# Design review: a nanobody against Multiubiquitin

The target is Multiubiquitin, or possibly one domain of it, with this sequence: MSDIGIAEQDRQVRHRYKIIVNTRERTVEDRTLSFAQVVALAFPGAQGGDVVFTVTYHRAVGPQRDGNLSEGGTVTVKNGTIFDVTRTRRS

Its site spans strands and loops, mixing exposed hydrophobic side chains with many basic ones. The binder is a nanobody (VHH) that starts as: QLQLVESGGGLVQAGGSLRLSCTASGSGSFNGWFRQGPGKEREFVAVIDLATGETYYVDSVKGRFTISRDNAKNTLYLQMNSLKSEDTAVYYCAAIQESDDLLSTYWGKGTRVTVSS

This is the structural model for those sequences.
Amino acid sequence: MSDIGIAEQDRQVRHRYKIIVNTRERTVEDRTLSFAQVVALAFPGAQGGDVVFTVTYHRAVGPQRDGNLSEGGTVTVKNGTIFDVTRTRRS
Amino acid sequence: QLQLVESGGGLVQAGGSLRLSCTASGSGSFNGWFRQGPGKEREFVAVIDLATGETYYVDSVKGRFTISRDNAKNTLYLQMNSLKSEDTAVYYCAAIQESDDLLSTYWGKGTRVTVSS
Repeated sequence: MSDIGIAEQDRQVRHRYKIIVNTRERTVEDRTLSFAQVVALAFPGAQGGDVVFTVTYHRAVGPQRDGNLSEGGTVTVKNGTIFDVTRTRRS
Repeated sequence: QLQLVESGGGLVQAGGSLRLSCTASGSGSFNGWFRQGPGKEREFVAVIDLATGETYYVDSVKGRFTISRDNAKNTLYLQMNSLKSEDTAVYYCAAIQESDDLLSTYWGKGTRVTVSS
């Protein structure tokens, strides 16, 4: 007996996460976010030169739920994951 | 549907205190506070993890605000001490759902807090 309950929805378009970046709610479709992605959410249009970004996170998924996100690293998010991004200018 | 009702707002002088409350029709996972000041985007204030009790606050309110929950009363609180004029805003209780692919943050109607200098 075949069952029509396997009628399928495209599940890819349903993965959205509501996160907080510098106090602002943001919606992302990637569960795993890179340093560059988080910085772009915090400071869209940030450009070149003598700027250093520092990223901390809270309420992330995984064994380390709180920490610093370094360049080259990633964070797995859930609804309510918090990022704090600081921008400083090199003197 | 989960409906959130905030209360406890009012007019208070700088340095004063207020306690905000949030209740819901039915049980829910409401666990956070946001606020929207005049002419500003809504901003995160505080969250409590309902399973672990861990709290997190925006830096501007650390040491002054305390989020807590009374599970017996199904009520979320925000104790606000040492209020400043920049705390003037409509405060919203929030429920952040984590249970499926359809994600939403539920908001109440808000309660207004006005801090006069």

All structures and outcomes here are computed predictions, not measurements. Numbering runs sequentially along each chain and follows no antibody scheme. Target residues are labelled as such, and all others are the binder's.

At the start, F44 rests on target I20, T23 and I82 and shares a backbone hydrogen bond with that threonine. Salt bridges join E41 to target R24, D49 to target R59, and E98 to target R59 and K78. Each mutant is built from the running best, initially this starting design.

## Position 56 and the CDR1 loop

Y56→F, in the strand after CDR2, and T105→H, in CDR3, together make little difference to predicted complex formation, so neither is kept. Phenylalanine keeps the ring against target H58 and I82 but lacks the hydroxyl that bonds to target D84. H105 preserves the hydrogen bond to target E25 and adds contact with target K18. Salt bridges also appear elsewhere, so gains and losses may cancel.

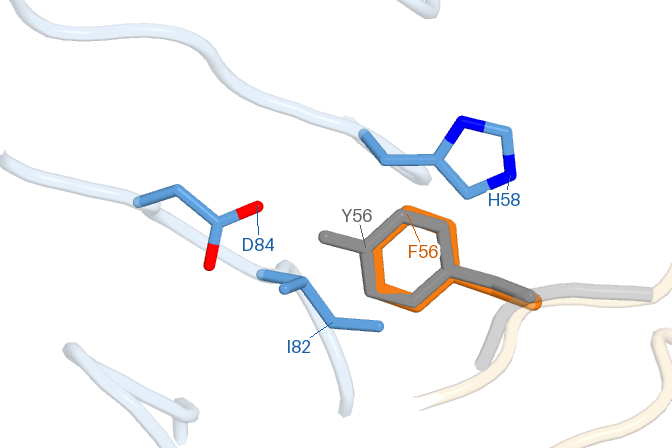
Y56→F beside target H58, I82 and D84, with the old side chain gray, the new one orange and target residues blue. Throughout, dashed lines are the polar contacts of just the one model drawn; the text follows the consensus of the predictions, so the two can differ.

The binder bearing Y56→N and the CDR3 mutation D101→E is predicted to stick far worse than the running best. It has no reliable modelled placement. D101 has no steady target partner to lose, which makes removal of the ring covering target H58 and I82 the likelier cause, though neither mutation is isolated.

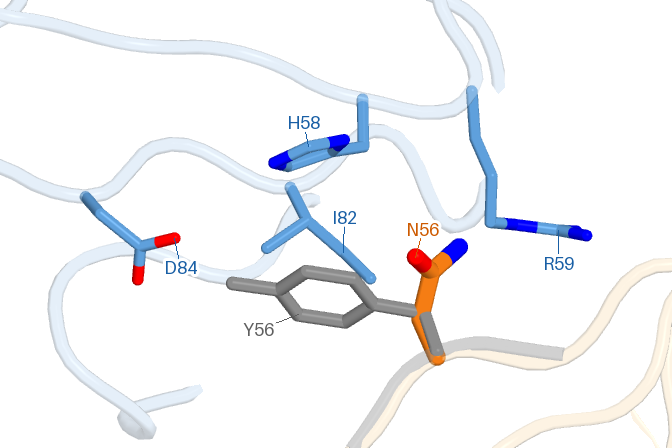
Y56→N laid onto the earlier design's pose, with target H58, R59, I82 and D84.

Against the running best, the Y56→V, D101→N mutant loses heavily on predicted affinity. Its position on the target is again uncertain. Valine is hydrophobic but short and branched, so it probably cannot span the surface that tyrosine covers. The charge lost at 101 may also matter.

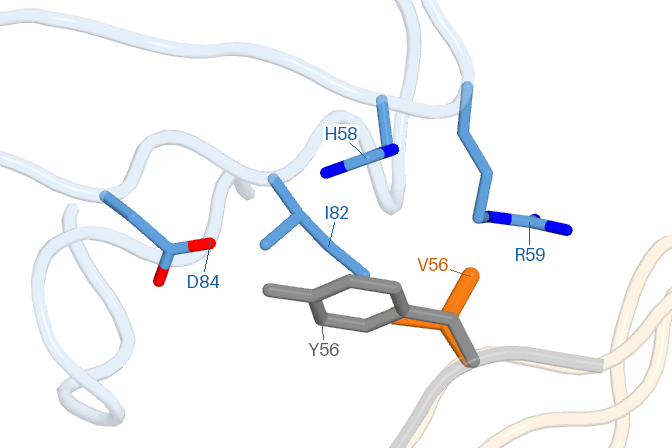
Y56→V laid onto the earlier design's pose, near target H58, R59, I82 and D84.

F30→L, in CDR1, is a large predicted regression from the running best. F30 has no lasting contact with the target, and the mutant yields no trustworthy complex, so contacts do not explain the loss. An effect on loop shape is possible.

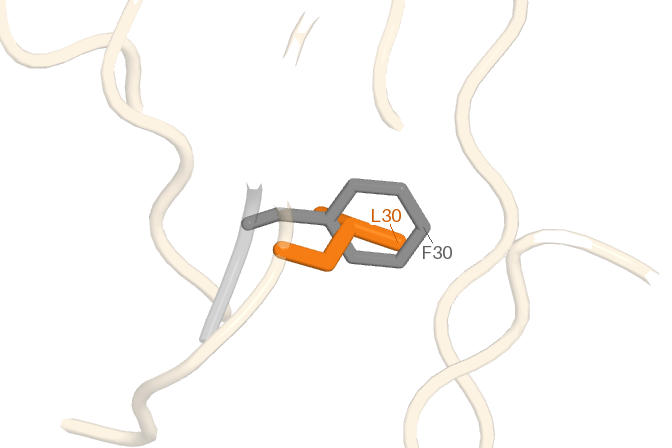
F30→L laid onto the earlier design's pose, with no target residue close enough to draw.

## CDR3 and the surface around target R59

For L102→P with L103→A, both in CDR3, the predicted consequence is a gain in binding, and this mutant becomes the running best. Neither leucine engages the target steadily, whereas P102 grazes target R16 and A103 lies against target R16, Y17 and K18. Proline's stiffness and alanine's small size may together let the loop settle closer.

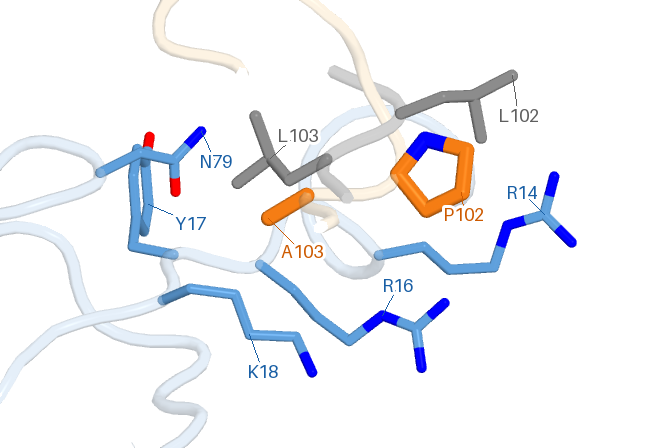
L102→P and L103→A with target R14, R16, Y17, K18 and N79.

With V47→Q at the start of CDR2 and D100→S in CDR3, the binder is expected to hold the target far less well than the running best. V47 rests on target R59; glutamine adds a hydrogen bond to it and reaches target G80, while Y56 loses its bond to target D84. Position 100 trades a faint contact with target N79 for one with target H15. Burying a polar amide may cost more than its hydrogen bond repays, and losing an acid near a basic surface could contribute.

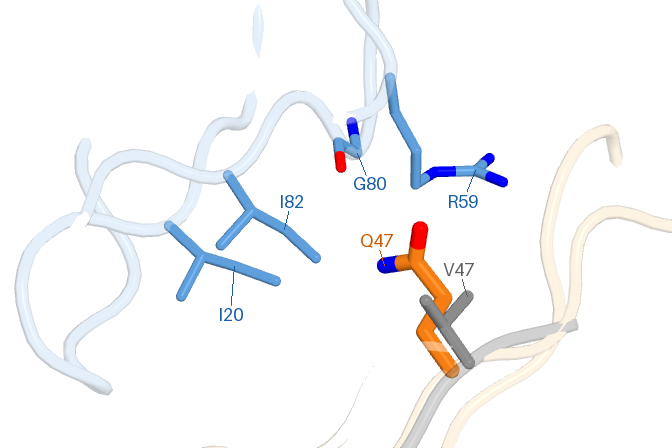
V47→Q among target I20, R59, G80 and I82.

Compared with the running best, the Y56→K mutant loses on computed affinity. Lysine still lies against target H58 and I82, bonds to the histidine, and replaces the hydrogen bond to target D84 with a salt bridge. These polar links apparently cannot make up for a broad, rigid ring.

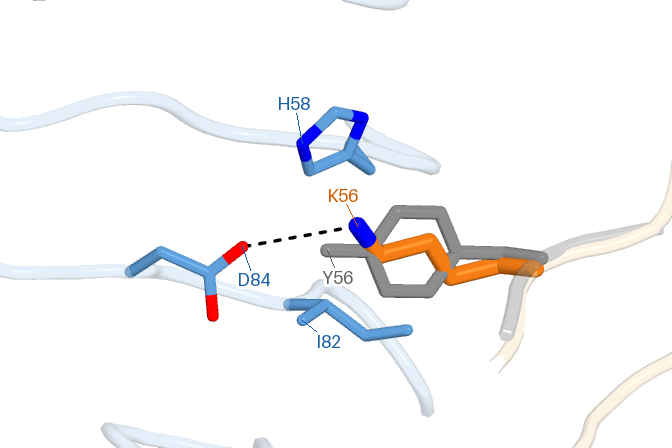
Y56→K with target H58, I82 and D84.

I96→F, near the base of CDR3, brings essentially no predicted change from the running best and is not kept. Isoleucine touches target N79, while the ring also reaches target I20 and G80, and W107 meets target E25. There seems to be room for bulk here, with no clear reward for it.

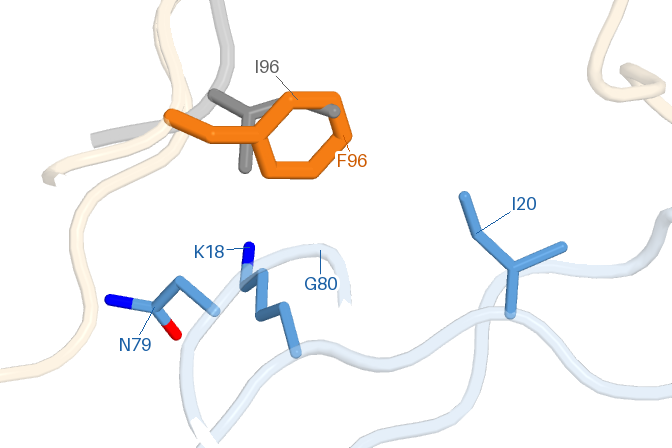
I96→F with target K18, I20, N79 and G80.

Combining D49→T in CDR2 with Y56→H gives a predicted loss in complex formation. D49 sits loosely near target R59, R65 and K78; threonine hydrogen-bonds to target R59 but gives up the complementary charge. H56 stays against target H58 and I82 without bonding to target D84. Either mutation could be responsible.

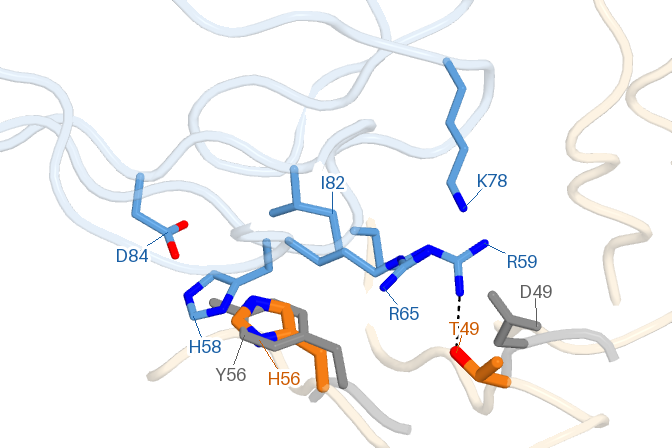
Y56→H and D49→T with target H58, R59, R65, K78, I82 and D84.

The binder bearing I96→S is predicted to bind far more weakly than the running best. No dependable arrangement of the complex emerges. Small, polar serine removes most of the side chain that meets target N79, suggesting that this position needs hydrophobic bulk, for contact or for loop support.

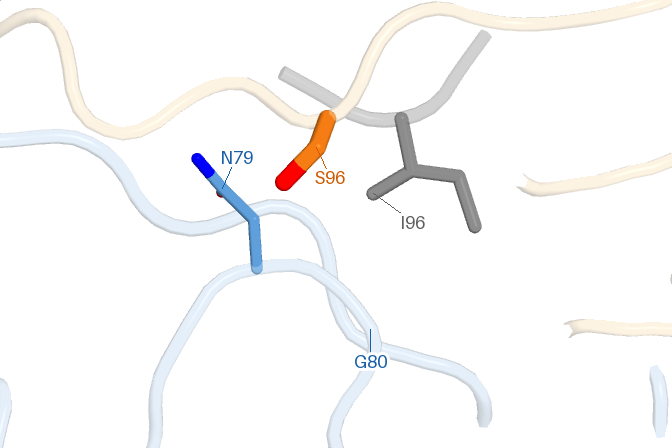
I96→S beside target N79 and G80.

Against the running best, the V47→I, I96→L mutant wins on predicted affinity, and both mutations are carried forward. I47 keeps the contact with target R59 using a slightly larger nonpolar side chain. L96 exchanges firm contact with target N79 for light touches on target K18, E25, N79 and G80. Y56 gains target R59 and loses its bond to target D84. A better hydrophobic fit is plausible, but the credit belongs to the pair.

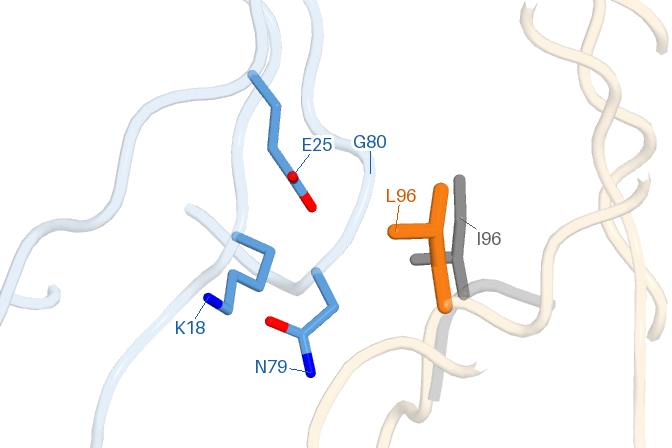
I96→L with target K18, E25, N79 and G80.

## CDR1, CDR3 and the target's loops

F30→L, made on this newer background, is a predicted improvement and becomes the running best. Neither side chain has a steady target partner, so the effect appears indirect: F34 now meets target E25, R42 forms a salt bridge with that glutamate, and I47 reaches target G80. The same mutation fares badly in the starting design, so its value seems to depend on the mutations adopted since.

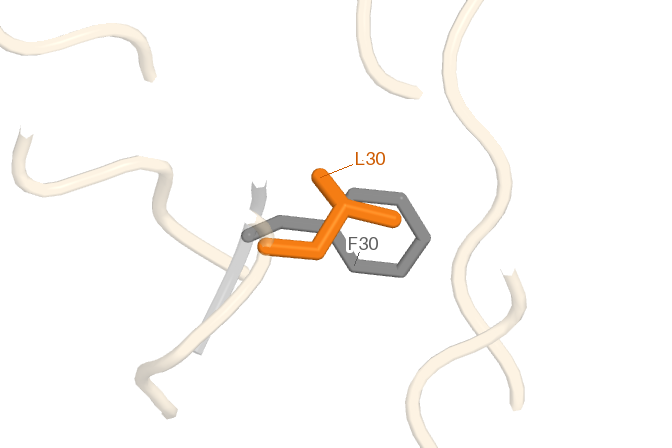
F30→L, with no target residue near enough to show.

The CDR3 pair A103→F and T105→S results in a loss of modelled binding. Alanine only brushes target R16 and N79 in the running best, and phenylalanine leans more fully on the arginine. Serine, however, gives up threonine's contact with target K18 and just skims target N79. The missing methyl group or the added bulk could explain the decline.

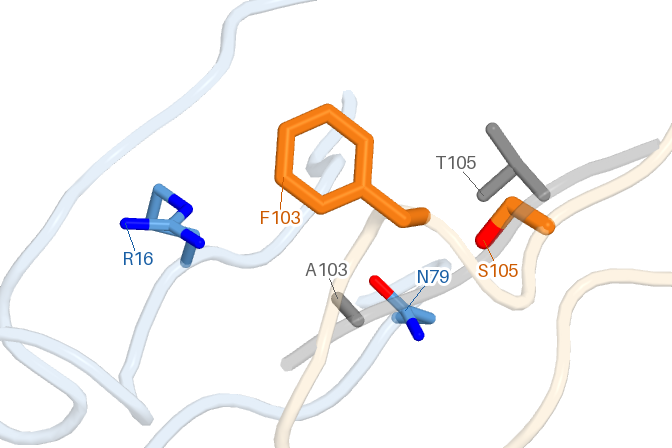
A103→F and T105→S with target R16 and N79, the old binder laid onto the new pose.

Carrying D100→Y and A103→V, the binder is expected to stick less well than the running best. Tyrosine finds target H15, where aspartate has no stable partner, but valine loses alanine's light contacts with target R16 and N79. The loop may prefer a small residue at 103, or benefit from the negative charge at 100.

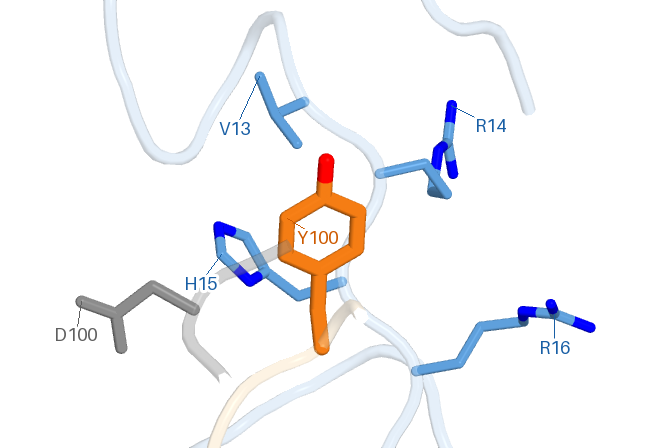
D100→Y with target V13, R14, H15 and R16, the old binder laid onto the new pose.

Set against the running best, the Q97→G, T105→S mutant falls far behind on predicted affinity. The backbone hydrogen bond from Q97 to target N79 fades to a glancing contact, and position 105 loosens from target K18. F34, I47 and E98 also lose packing. Glycine can make the same backbone bond in principle, so its flexibility may be unsettling CDR3, perhaps compounded by the serine.

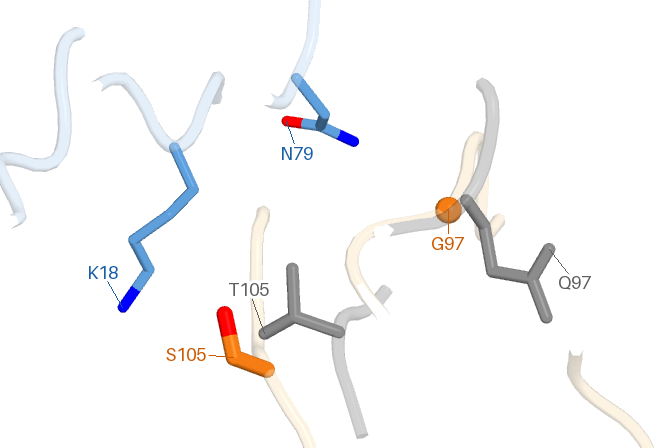
Q97→G and T105→S with target K18 and N79.

N31→W in CDR1 with D101→H in CDR3 marks a steep predicted regression from the running best. N31 lightly touches target R59, as D101 does target H15, and neither replacement finds a steady partner. Contacts appear elsewhere with target N79 and K18, but the R42 salt bridge and some F34 and I47 packing disappear. This suggests a wider shift in how the binder sits.

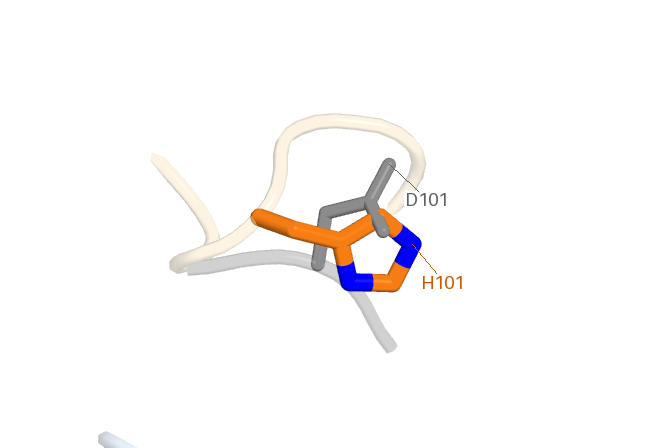
D101→H, the old binder laid onto the new pose, with no target residue close enough to draw.

The predicted effect of N31→D with E98→P on complex formation is a large loss. Proline removes the salt bridges from CDR3 to target R59 and K78, D31 loses asparagine's slight contact with target R59, and I47 parts from target G80. The lost charge pairing is the likeliest cause, although proline also constrains the backbone and D31 may contribute.

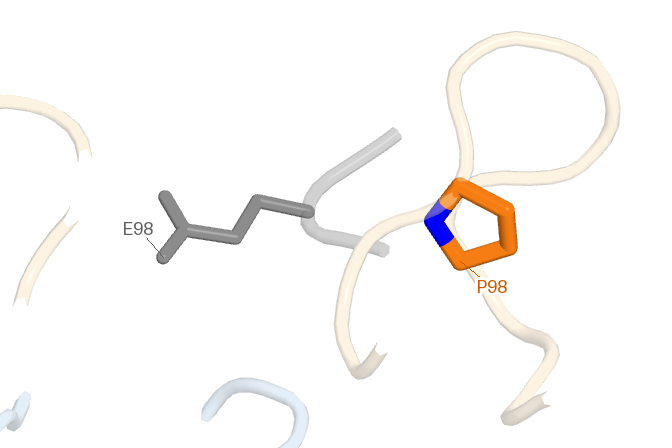
E98→P, the old binder laid onto the new pose, with no target residue in drawing range.

## The side chains around target N79 and G80

The binder bearing I47→V and L96→F is predicted to stick far worse than the running best. Valine keeps target R59 but no longer reaches target G80. F96 extends beyond target N79 to target K18 and G80, while E98 loses its packing against target K78. V47 with F96 only ties an earlier running best, so the result is consistent with I47 and L96 being the better-fitting pair.

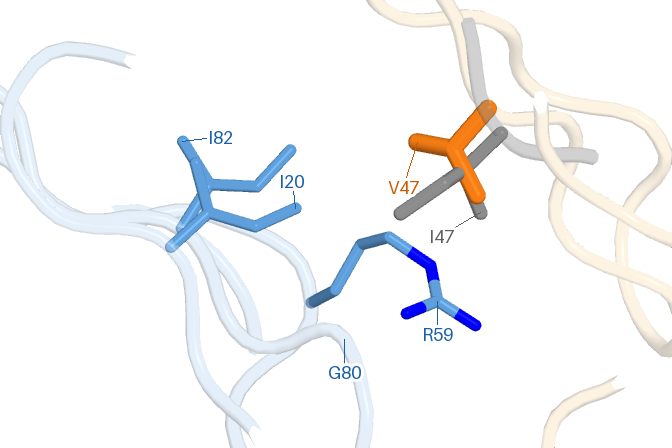
I47→V with target I20, R59, G80 and I82.

Against the running best, the L96→R, A103→F mutant loses by a wide margin on predicted affinity. It cannot be placed reliably, so its contacts are unknown. Arginine replaces the leucine lying on target N79 and would bring positive charge toward a basic surface. Phenylalanine in place of the alanine near target R16 may add to the cost.

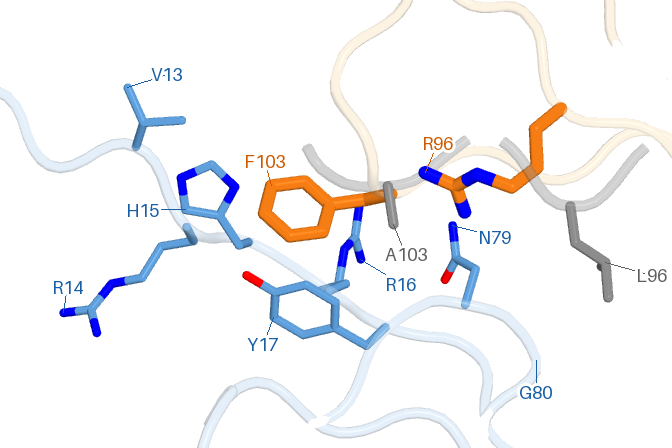
L96→R and A103→F laid onto the earlier design's pose, with target V13 through Y17, N79 and G80.

## The whole interface

The best design overall carries F30→L, V47→I, I96→L, L102→P and L103→A. It is predicted to bind far better than the start, and its interface is modelled with confidence. Its sequence is: QLQLVESGGGLVQAGGSLRLSCTASGSGSLNGWFRQGPGKEREFVAIIDLATGETYYVDSVKGRFTISRDNAKNTLYLQMNSLKSEDTAVYYCAALQESDDPASTYWGKGTRVTVSS

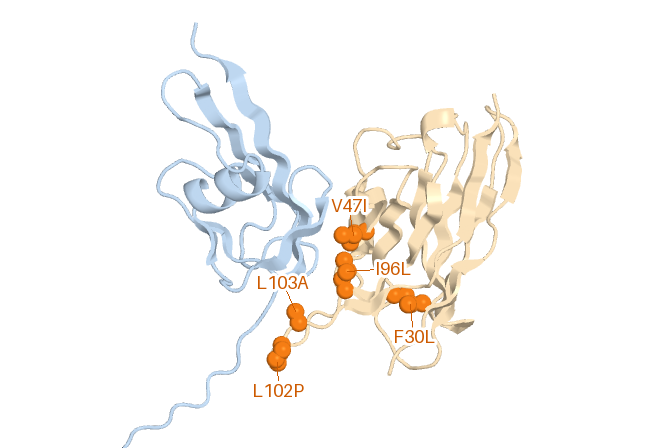
The whole final complex, with the target pale blue, the binder pale orange and side chains that differ from the start as orange spheres.

The predictions favor an aromatic core, with F44 on target I20, T23 and I82, F34 on target I20 and E25, and Y56 on target H58, R59 and I82. Of these, only position 56 is probed by mutation, and there a large ring appears to matter more than a hydrogen bond to target D84. Around the core, charges complement the target: D49 and E98 face target R59 and K78, E41 pairs with target R24 and R26, and R42 with target E25.

They also favor aliphatic side chains at 47 and 96, best as isoleucine and leucine together, and a CDR3 that holds the Q97 backbone against target N79. Proline at 102 with alanine at 103 suits that loop, as does T105 against target K18. Leucine at 30 helps only in the later background.

The changes to avoid, as modelled, are small or charged residues at 56 and polar ones at 96. Paired mutations also caution against glutamine at 47, glycine at 97, bulk at 103 and removing the acids at 49 or 98. Extra contacts alone are a poor guide, since several mutants gain them and still lose predicted affinity.